The target is an HTH merR-type domain-containing protein.

Target sequence: MTVTETAADRLIRIGEVARAAGVSTRAVRYYEQQGLLISERSPSGQRLYRQDAVTLVRFFQQMYAAGLTSRRIAELLPCWDSGHTDAEQRAMLRAERDRIQAKVDDLQAALDRLDEVIAITDSHP

Starting minibinder: PPKTLRQAAQEAYDGAMAIHDKYGLGPDPEAEDRVEDLGPSDDSIFRRFITDLIKALKALIERLDAQ

Backbone model:
Amino acid sequence: MTVTETAADRLIRIGEVARAAGVSTRAVRYYEQQGLLISERSPSGQRLYRQDAVTLVRFFQQMYAAGLTSRRIAELLPCWDSGHTDAEQRAMLRAERDRIQAKVDDLQAALDRLDEVIAITDSHP
Amino acid sequence: PPKTLRQAAQEAYDGAMAIHDKYGLGPDPEAEDRVEDLGPSDDSIFRRFITDLIKALKALIERLDAQ
Repeated sequence: MTVTETAADRLIRIGEVARAAGVSTRAVRYYEQQGLLISERSPSGQRLYRQDAVTLVRFFQQMYAAGLTSRRIAELLPCWDSGHTDAEQRAMLRAERDRIQAKVDDLQAALDRLDEVIAITDSHP
Repeated sequence: PPKTLRQAAQEAYDGAMAIHDKYGLGPDPEAEDRVEDLGPSDDSIFRRFITDLIKALKALIERLDAQ
């Protein structure tokens, strides 16, 4: 009797990653091109991924849907990979959202003041 | 009474300076520093906008004070 490989030891093909995560294979290749996923090659040249690739792809989908860039996602990924709980990951995303919102609010205030300057200039005879 | 152009420009300048200070965007937003030396940060566009705004408003205020 042979011991079957565990899920953690078995590499999976790009099609299985895509199906399990609910995305196209083109999306999976895009994440690899951005440096967010790592693949290995089989002896026949097929792309193979670790089992956790499905979870990572779902994470990337959530981050892109929230408007984050690939660069920012890469900065957050080490915190994700360090085994943080779902609650800690949600708190990290909320903090990132709040950081972006504060900058948006400050830019809007700057634009409001600039608009007032412009309005006075436009009313000048 | 309605704001003067000088007053509105000053308020916009003060607000932009406050943003520059809040985010620590450099030692002197009014210096003629080389902006291409910003380094790799997701804040580079934000910093560029705030520092350019400060410089433009300072120039406007100086023109108004010279009249």

All structures and effects of sequence changes described here are computed predictions, not measurements.

## Trial 1: Polar groups on helix 1

What happens when A8D+Y23Q puts two polar side chains on the binder's first helix?

Result: The variant ranks far worse than the start, which remains the incumbent. In that design, binder Ala8 rests against target Val117, while binder Tyr23 lies against target Lys103 and Asp106 and hydrogen-bonds to the latter. The variant has no reliable pose, but a charge beside hydrophobic Val117 and the loss of the ring are both plausible costs.

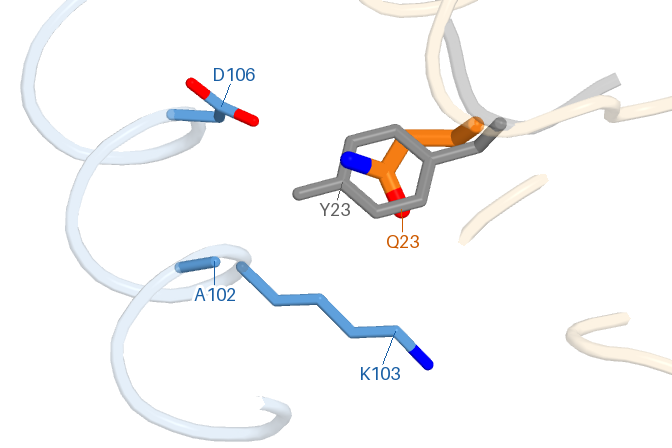
Y23Q near target Ala102, Lys103 and Asp106, with the variant overlaid on the earlier pose (old side chain gray, new orange, target residues blue). These views use one predicted model apiece and draw its polar contacts as dashes; the text goes by what most predictions agree on, which may be fewer bonds.

## Trial 2: Charges along helix 1

How does G15D+K22N, which makes the same helix more negative, fare?

Result: It ranks worse and is dropped. Binder Gly15 only grazes target Arg113, and binder Lys22 forms a salt bridge with target Asp106 that neutral asparagine cannot make. That may matter, though the variant's placement is too uncertain to reveal its contacts.

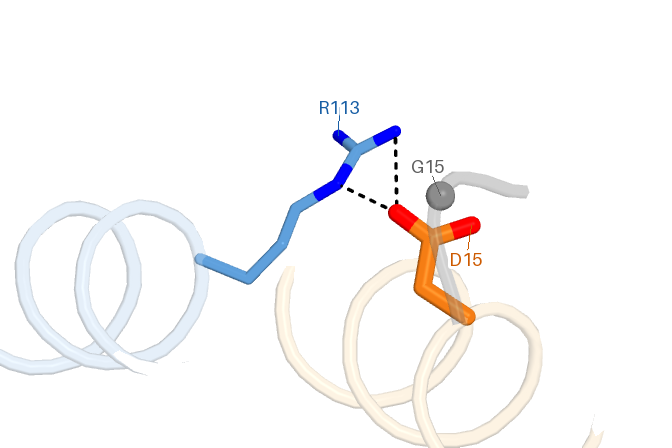
G15D beside target Arg113.

## Trial 3: Two sites on helix 3

Does D42V+F49T, removing an acid and an aromatic ring from helix 3, alter the ranking?

Result: The pair ranks better and becomes the incumbent. Binder Asp42 hardly reaches target Arg99, whereas Val42 nestles against target Ala66 and Ile100 and shares a backbone hydrogen bond with Ala65. Binder Thr49 gives up most of the phenylalanine's contact with target Leu107.

The binder also shifts, bringing its Leu5 against target Thr121 and its Val35 and Leu38 against target Tyr30. Valine probably suits its nonpolar neighbors better than an acid would, but either substitution could drive the gain.

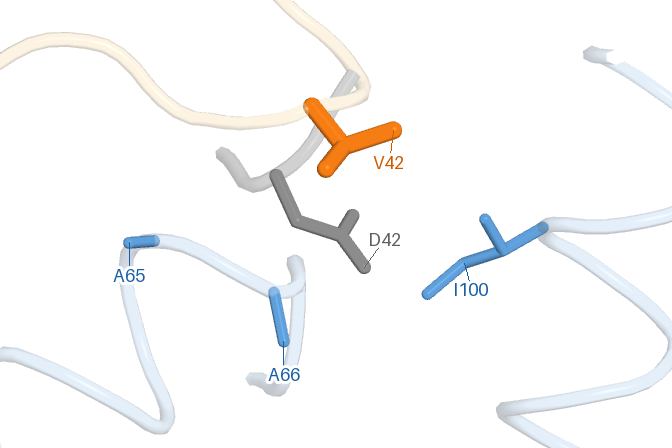
D42V with target Ala65, Ala66 and Ile100, the old binder overlaid on the new pose.

## Trial 4: Near the N-terminus

What comes of K3R+L5V, two conservative substitutions in the opening loop and helix 1?

Result: The ranking is about the same, and the incumbent stays. Binder Arg3 preserves the salt bridge to target Glu116 and reaches Ile120. Binder Val5 meets target Ile120 and Thr121 just as leucine does, so the chemistry here changes little, although binder Val42 slips off target Ala66.

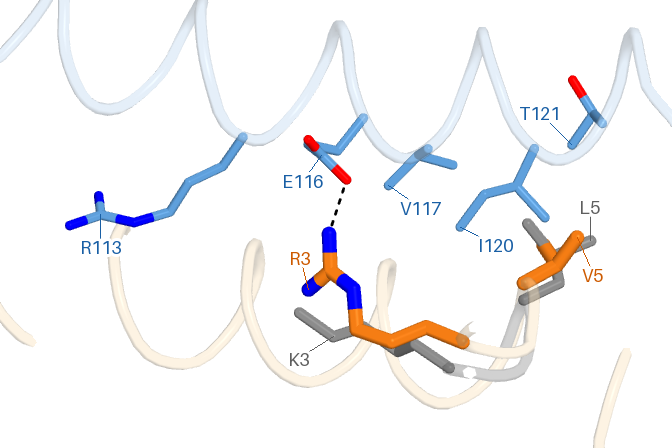
L5V and K3R among target Arg113, Glu116, Val117, Ile120 and Thr121.

## Trial 5: Small residues in helix 2

What if D37G+L38A trims two adjacent side chains at the end of helix 2?

Result: Predicted affinity is essentially unchanged, and neither is kept. Binder Ala38 loses the leucine's close fit with target Tyr30, Tyr31 and Tyr64. New contacts may compensate: the backbone of binder Gly37 hydrogen-bonds to target Gln61, binder Val35 meets target Tyr64, and binder Glu36 pairs with target Arg26, which Asp37 touches in the incumbent.

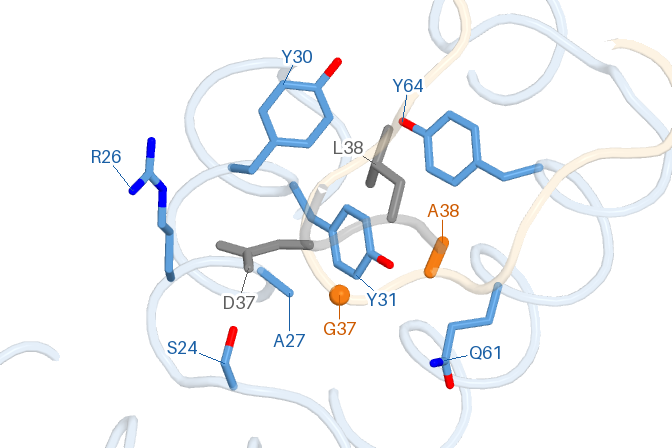
D37G and L38A with target Ser24, Arg26, Ala27, Tyr30, Tyr31, Gln61 and Tyr64.

## Trial 6: Two loop positions

How does the binder respond to K3W+G26E, one substitution in each of two loops?

Result: It ranks far better, and both substitutions carry forward. The contacts do not readily explain why, since neither new residue holds steadily to the target and the salt bridge from binder Lys3 to target Glu116 disappears. Elsewhere, binder Thr4 meets target Ile120, binder Glu36 pairs with target Arg26, and the backbone of binder Asp37 bonds to target Ser24, while binder Val35 leaves target Tyr30. The effect may be indirect.

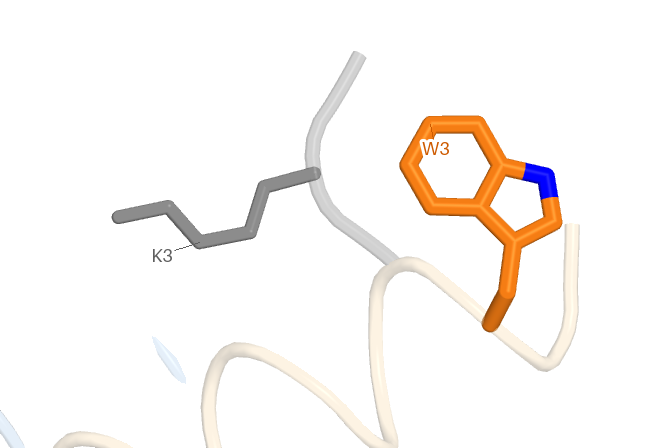
K3W, with the old binder overlaid on the new pose and no target residue near enough to draw.

## Trial 7: A pair of tyrosines

What does D37Y+L38Y+V42I do by adding bulk to helices 2 and 3?

Result: It is expected to reduce affinity, so the incumbent stands. Binder Tyr37 leans on target Arg26 and Tyr30 but lacks the aspartate's salt bridge to Arg26 and its backbone bonds to Ser24 and Ala27. Binder Tyr38 keeps the target's tyrosines as neighbors while losing Ala27 and Gln61, and binder Gly39 and Ser41 release target Tyr64. Binder Ile42 retains the valine's contacts, which makes the rings the likelier cause.

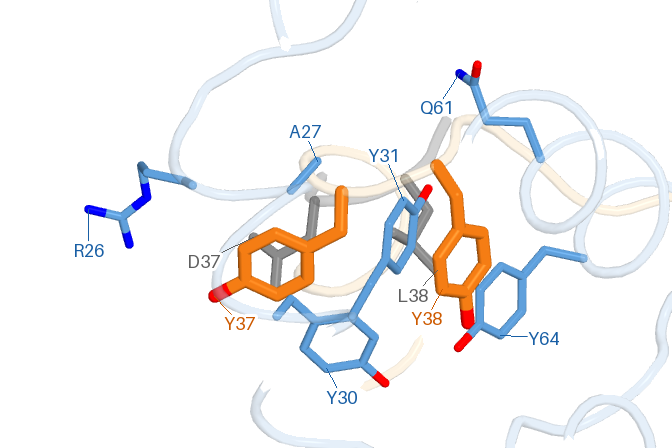
L38Y and D37Y with target Arg26, Ala27, Tyr30, Tyr31, Gln61 and Tyr64.

## Trial 8: Positions 4 and 15

Where does T4I+G15E, in the opening loop and the middle of helix 1, place?

Result: This variant ranks worse and is set aside. Binder Ile4 touches target Ile120 as threonine does, binder Glu15 reaches target Ala109 and Arg113, and binder Glu11 gains a salt bridge to Arg113. Farther away, binder Asp37 and Gly39 lose their backbone bonds to target Ser24 and Tyr64, which may outweigh the additions.

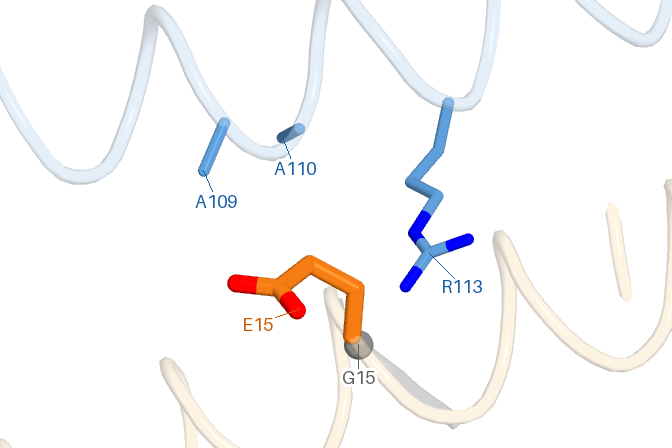
G15E beside target Ala109, Ala110 and Arg113.

## Trial 9: The face of helix 2

What follows when D33E+R34V+D37I lengthens one acid on helix 2 and makes two charged positions hydrophobic?

Result: The combination is expected to enhance affinity and takes over as incumbent. Binder Glu33 forms a salt bridge with target Arg26, where the shorter aspartate has no lasting contact, and binder Glu36 gives up its own. Binder Val34 settles on target Tyr64, which arginine only brushes. Binder Ile37 trades the aspartate's polar bonds for packing against target Arg26, Ala27 and Tyr30.

This aromatic patch seems to suit nonpolar side chains with an acid nearby for the arginine, though no substitution is tested alone.

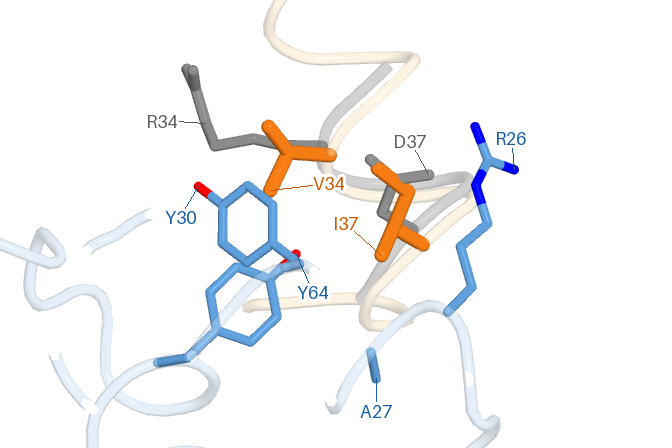
D37I and R34V against target Arg26, Ala27, Tyr30 and Tyr64.

## Trial 10: Aromatics at 38 and 46

How do the larger side chains of L38W+F46Y, on helices 2 and 3, compare?

Result: They rank far worse, despite making extra contacts. Binder Trp38 keeps the leucine's partners, reaches target Gln34 and bonds to the backbone of Ala27. Binder Tyr46 adds a hydrogen bond to target Asp106, but binder Lys22 loses its salt bridge to that residue and binder Tyr23 leaves target Lys103. Crowding or competition for Asp106 could be responsible.

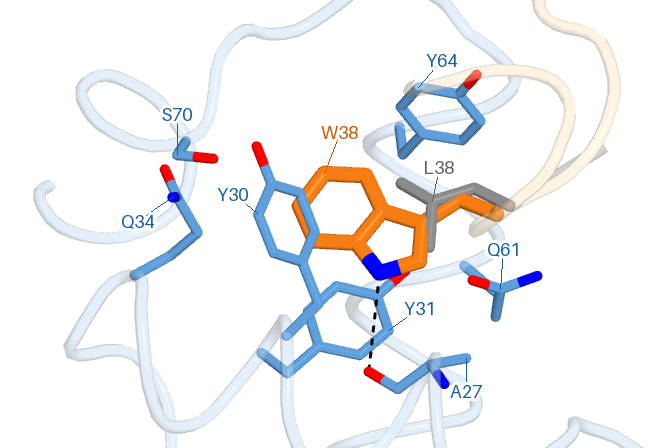
L38W among target Ala27, Tyr30, Tyr31, Gln34, Gln61 and Tyr64.

## Trial 11: Positions 3 and 9

Does W3M+A9E, in the opening loop and helix 1, make a difference?

Result: Hardly any shows in the ranking, so the incumbent remains. Binder Trp3, which in this incumbent rests on target Ile120, gives way to a methionine touching Glu116. Binder Glu9 makes fuller contact with target Val117 than alanine does, while binder Leu5 loses target Thr121. Tryptophan itself therefore looks dispensable in this setting.

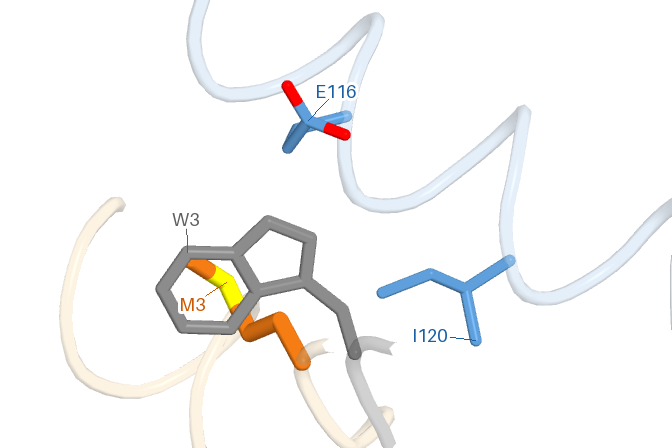
W3M near target Glu116 and Ile120.

## Trial 12: Larger hydrophobic residues

What is the effect of L5F+L38F+V42I, which enlarges a nonpolar side chain on each helix?

Result: Reduced affinity is predicted. Binder Phe5 exchanges target Thr121 for Val117, while binder Phe38 and Ile42 keep their predecessors' partners. Binder Ile37 leaves target Tyr30 and gains a backbone bond to Ser24. Such modest changes offer no clear explanation, although the added bulk may nudge helix 2.

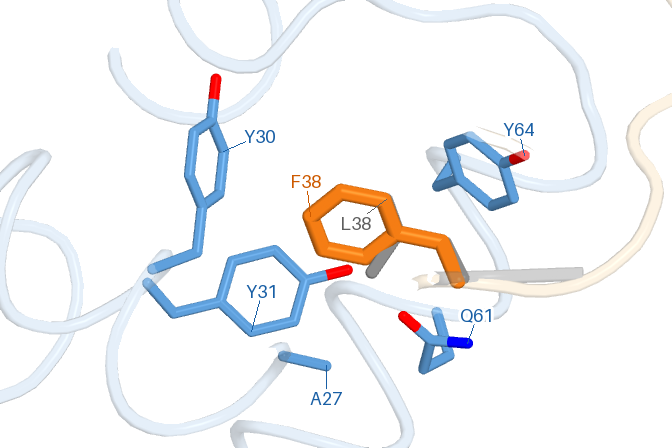
L38F among target Ala27, Tyr30, Tyr31, Gln61 and Tyr64.

## Trial 13: Histidine at 23

How does Y23H+V35E do, with a different ring on helix 1 and another acid on helix 2?

Result: It ranks about level with the incumbent and is not adopted. Like tyrosine, binder His23 lies against target Lys103 and hydrogen-bonds to Asp106, suggesting that another polar ring can serve. Binder position 35 only skims target Tyr64 with either side chain. The salt bridge from binder Glu33 to target Arg26 disappears at no evident cost.

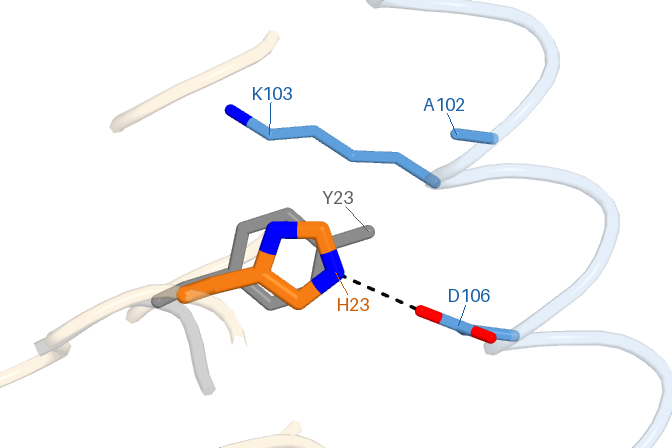
Y23H beside target Ala102, Lys103 and Asp106.

## Trial 14: Asparagine and methionine

And what of Y23N+L38M, with a short amide on helix 1 and an unbranched chain on helix 2?

Result: The pair ranks worse. Binder Asn23 still hydrogen-bonds to target Asp106 but lacks the ring's packing against it and Lys103. Binder Met38 keeps the leucine's partners, yet neighboring Ile37 comes away from target Ala27 and Tyr30. Looser packing at either site could account for the drop.

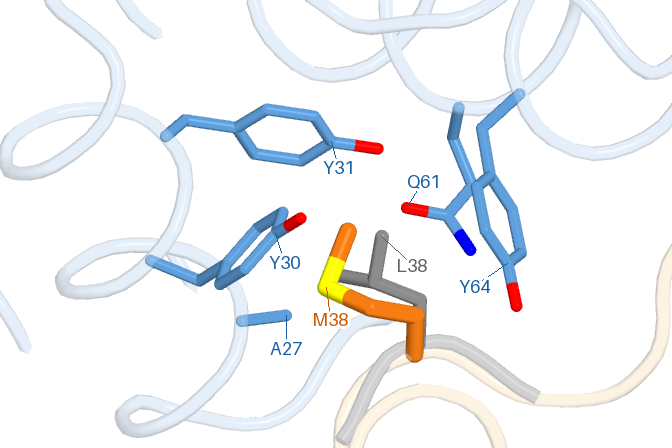
L38M with target Ala27, Tyr30, Tyr31, Gln61 and Tyr64.

## Trial 15: Exchanging alanine and leucine

What happens when A12L+L38A adds bulk to helix 1 and takes it from helix 2?

Result: The exchange is expected to reduce affinity. Binder Leu12 extends beyond target Arg113 to Ala110 and Leu114. Binder Ala38, however, retains only target Tyr64, which binder Gly39 and Ser41 both lose. L38A is tolerated alongside D37G in trial 5, so either its cost depends on its neighbors or Leu12 is unfavorable.

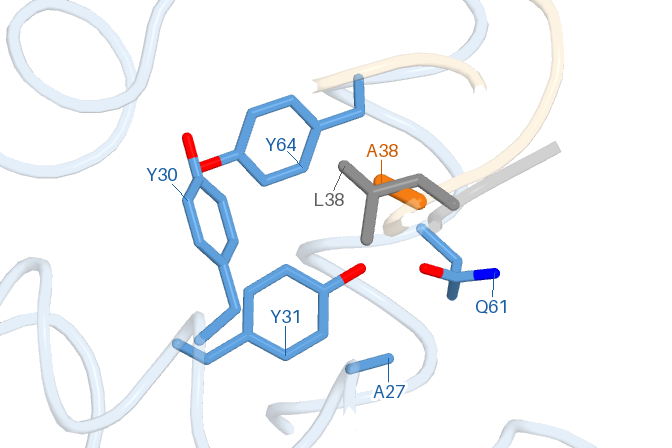
L38A with target Ala27, Tyr30, Tyr31, Gln61 and Tyr64.

## Trial 16: Three polar substitutions

How does G15D+S41T+F46Q rank, spanning helix 1, helix 3 and the loop just before it?

Result: It ranks far worse. Binder Asp15 gains a salt bridge with target Arg113, and binder Thr41 keeps the serine's contacts with target Tyr64 and Ala65. Binder Gln46 hydrogen-bonds to target Lys103 but loses Leu107, which binder Ile50 now touches. Removing the ring from that hydrophobic spot is a plausible cost, although every variant with an acid at binder position 15 has also fallen behind.

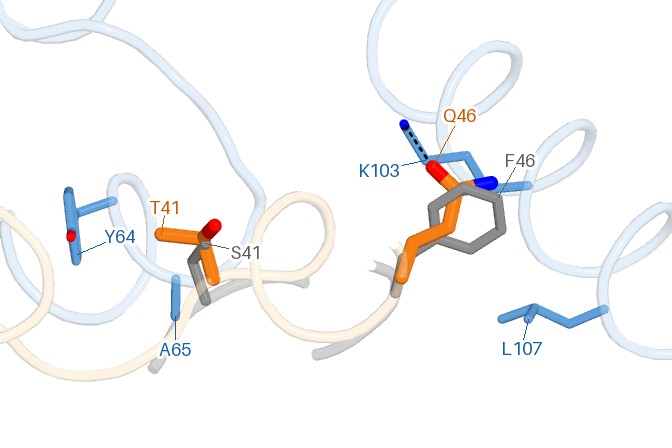
S41T and F46Q with target Tyr64, Ala65, Lys103 and Leu107.

## Trial 17: Positions 9 and 39

What does A9I+G39L bring, with larger nonpolar residues in helix 1 and the loop after helix 2?

Result: A large reduction in affinity is predicted. Binder Ile9 meets target Val117, as glutamate does without apparent harm in trial 11. Binder Leu39 touches target Gln61 but loses the glycine's backbone bond to Tyr64, and binder Val34 leaves that tyrosine too. Glycine may allow a turn that leucine cannot easily adopt.

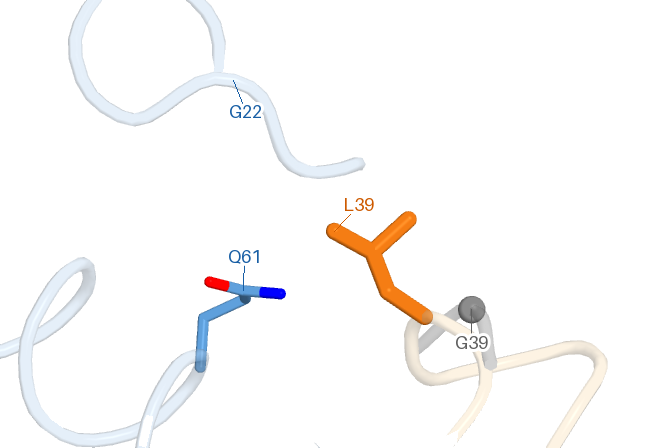
G39L near target Gly22 and Gln61.

## Trial 18: Across helices 2 and 3

Where does V34I+L38K+F46Q stand against the incumbent?

Result: This variant ranks far worse. Binder Ile34 loses the valine's hold on target Tyr64, as do binder Gly39 and Ser41. Binder Lys38 keeps target Tyr30 and Tyr64 but loses Ala27, Tyr31 and Gln61, and binder Gln46 again misses target Leu107. Charged or polar groups probably suit these largely hydrophobic sites poorly, though their separate costs are unknown.

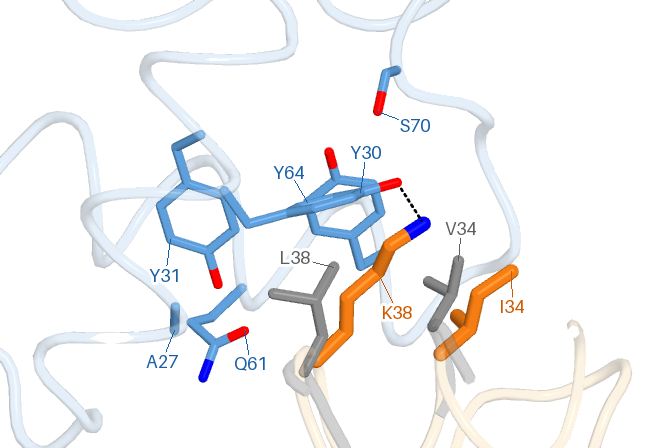
L38K and V34I among target Ala27, Tyr30, Tyr31, Gln61 and Tyr64.

## What this target wants

The best design overall comes from trial 9. It carries K3W+G26E+D33E+R34V+D37I+D42V+F49T, ranks far better than the start and has a confidently predicted interface.

Final sequence: PPWTLRQAAQEAYDGAMAIHDKYGLEPDPEAEEVVEILGPSVDSIFRRTITDLIKALKALIERLDAQ

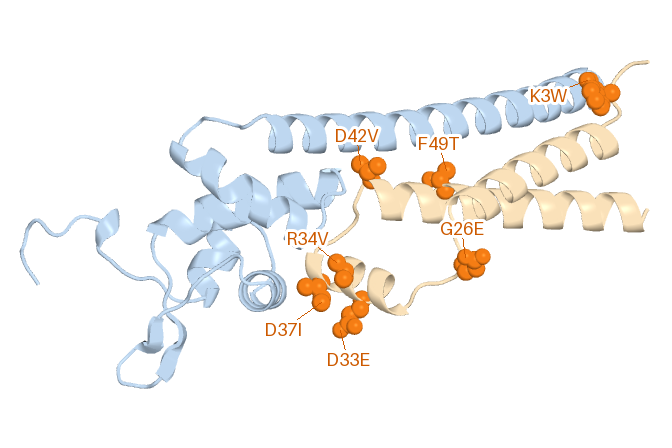
The final complex, with the target pale blue, the binder pale orange and side chains that differ from the start as orange spheres.

The predictions favor medium-sized aliphatic residues against the target's Ala27, Tyr30, Tyr31 and Tyr64, supplied here by binder Val34, Ile37 and Leu38. Binder Gly39 and Ser41 hold the following loop against target Tyr64, and binder Val42 fits beside target Ala66 and Ile100. An acid can pair with target Arg26, though that bridge appears optional.

Around target Lys103, Asp106 and Leu107, the favored binder has phenylalanine at 46 and a hydrogen-bonding ring, tyrosine or histidine, at 23, with Ile19 alongside. Binder Lys22 pairs with target Asp106, and binder Asp43 with target Arg99 and Lys103. Small binder residues Ala8 and Ala12 face target Val117 and Arg113, while binder positions 3 and 5, near target Ile120, accept some variety.

The predictions disfavor binders with an aromatic residue or lysine at 38, leucine at 39, glutamine or tyrosine at 46, a side-chain amide at 23, or an acid at 8 or 15. Each preference is inferred from substitutions made in combination, and added contacts alone are a poor guide to how a design ranks.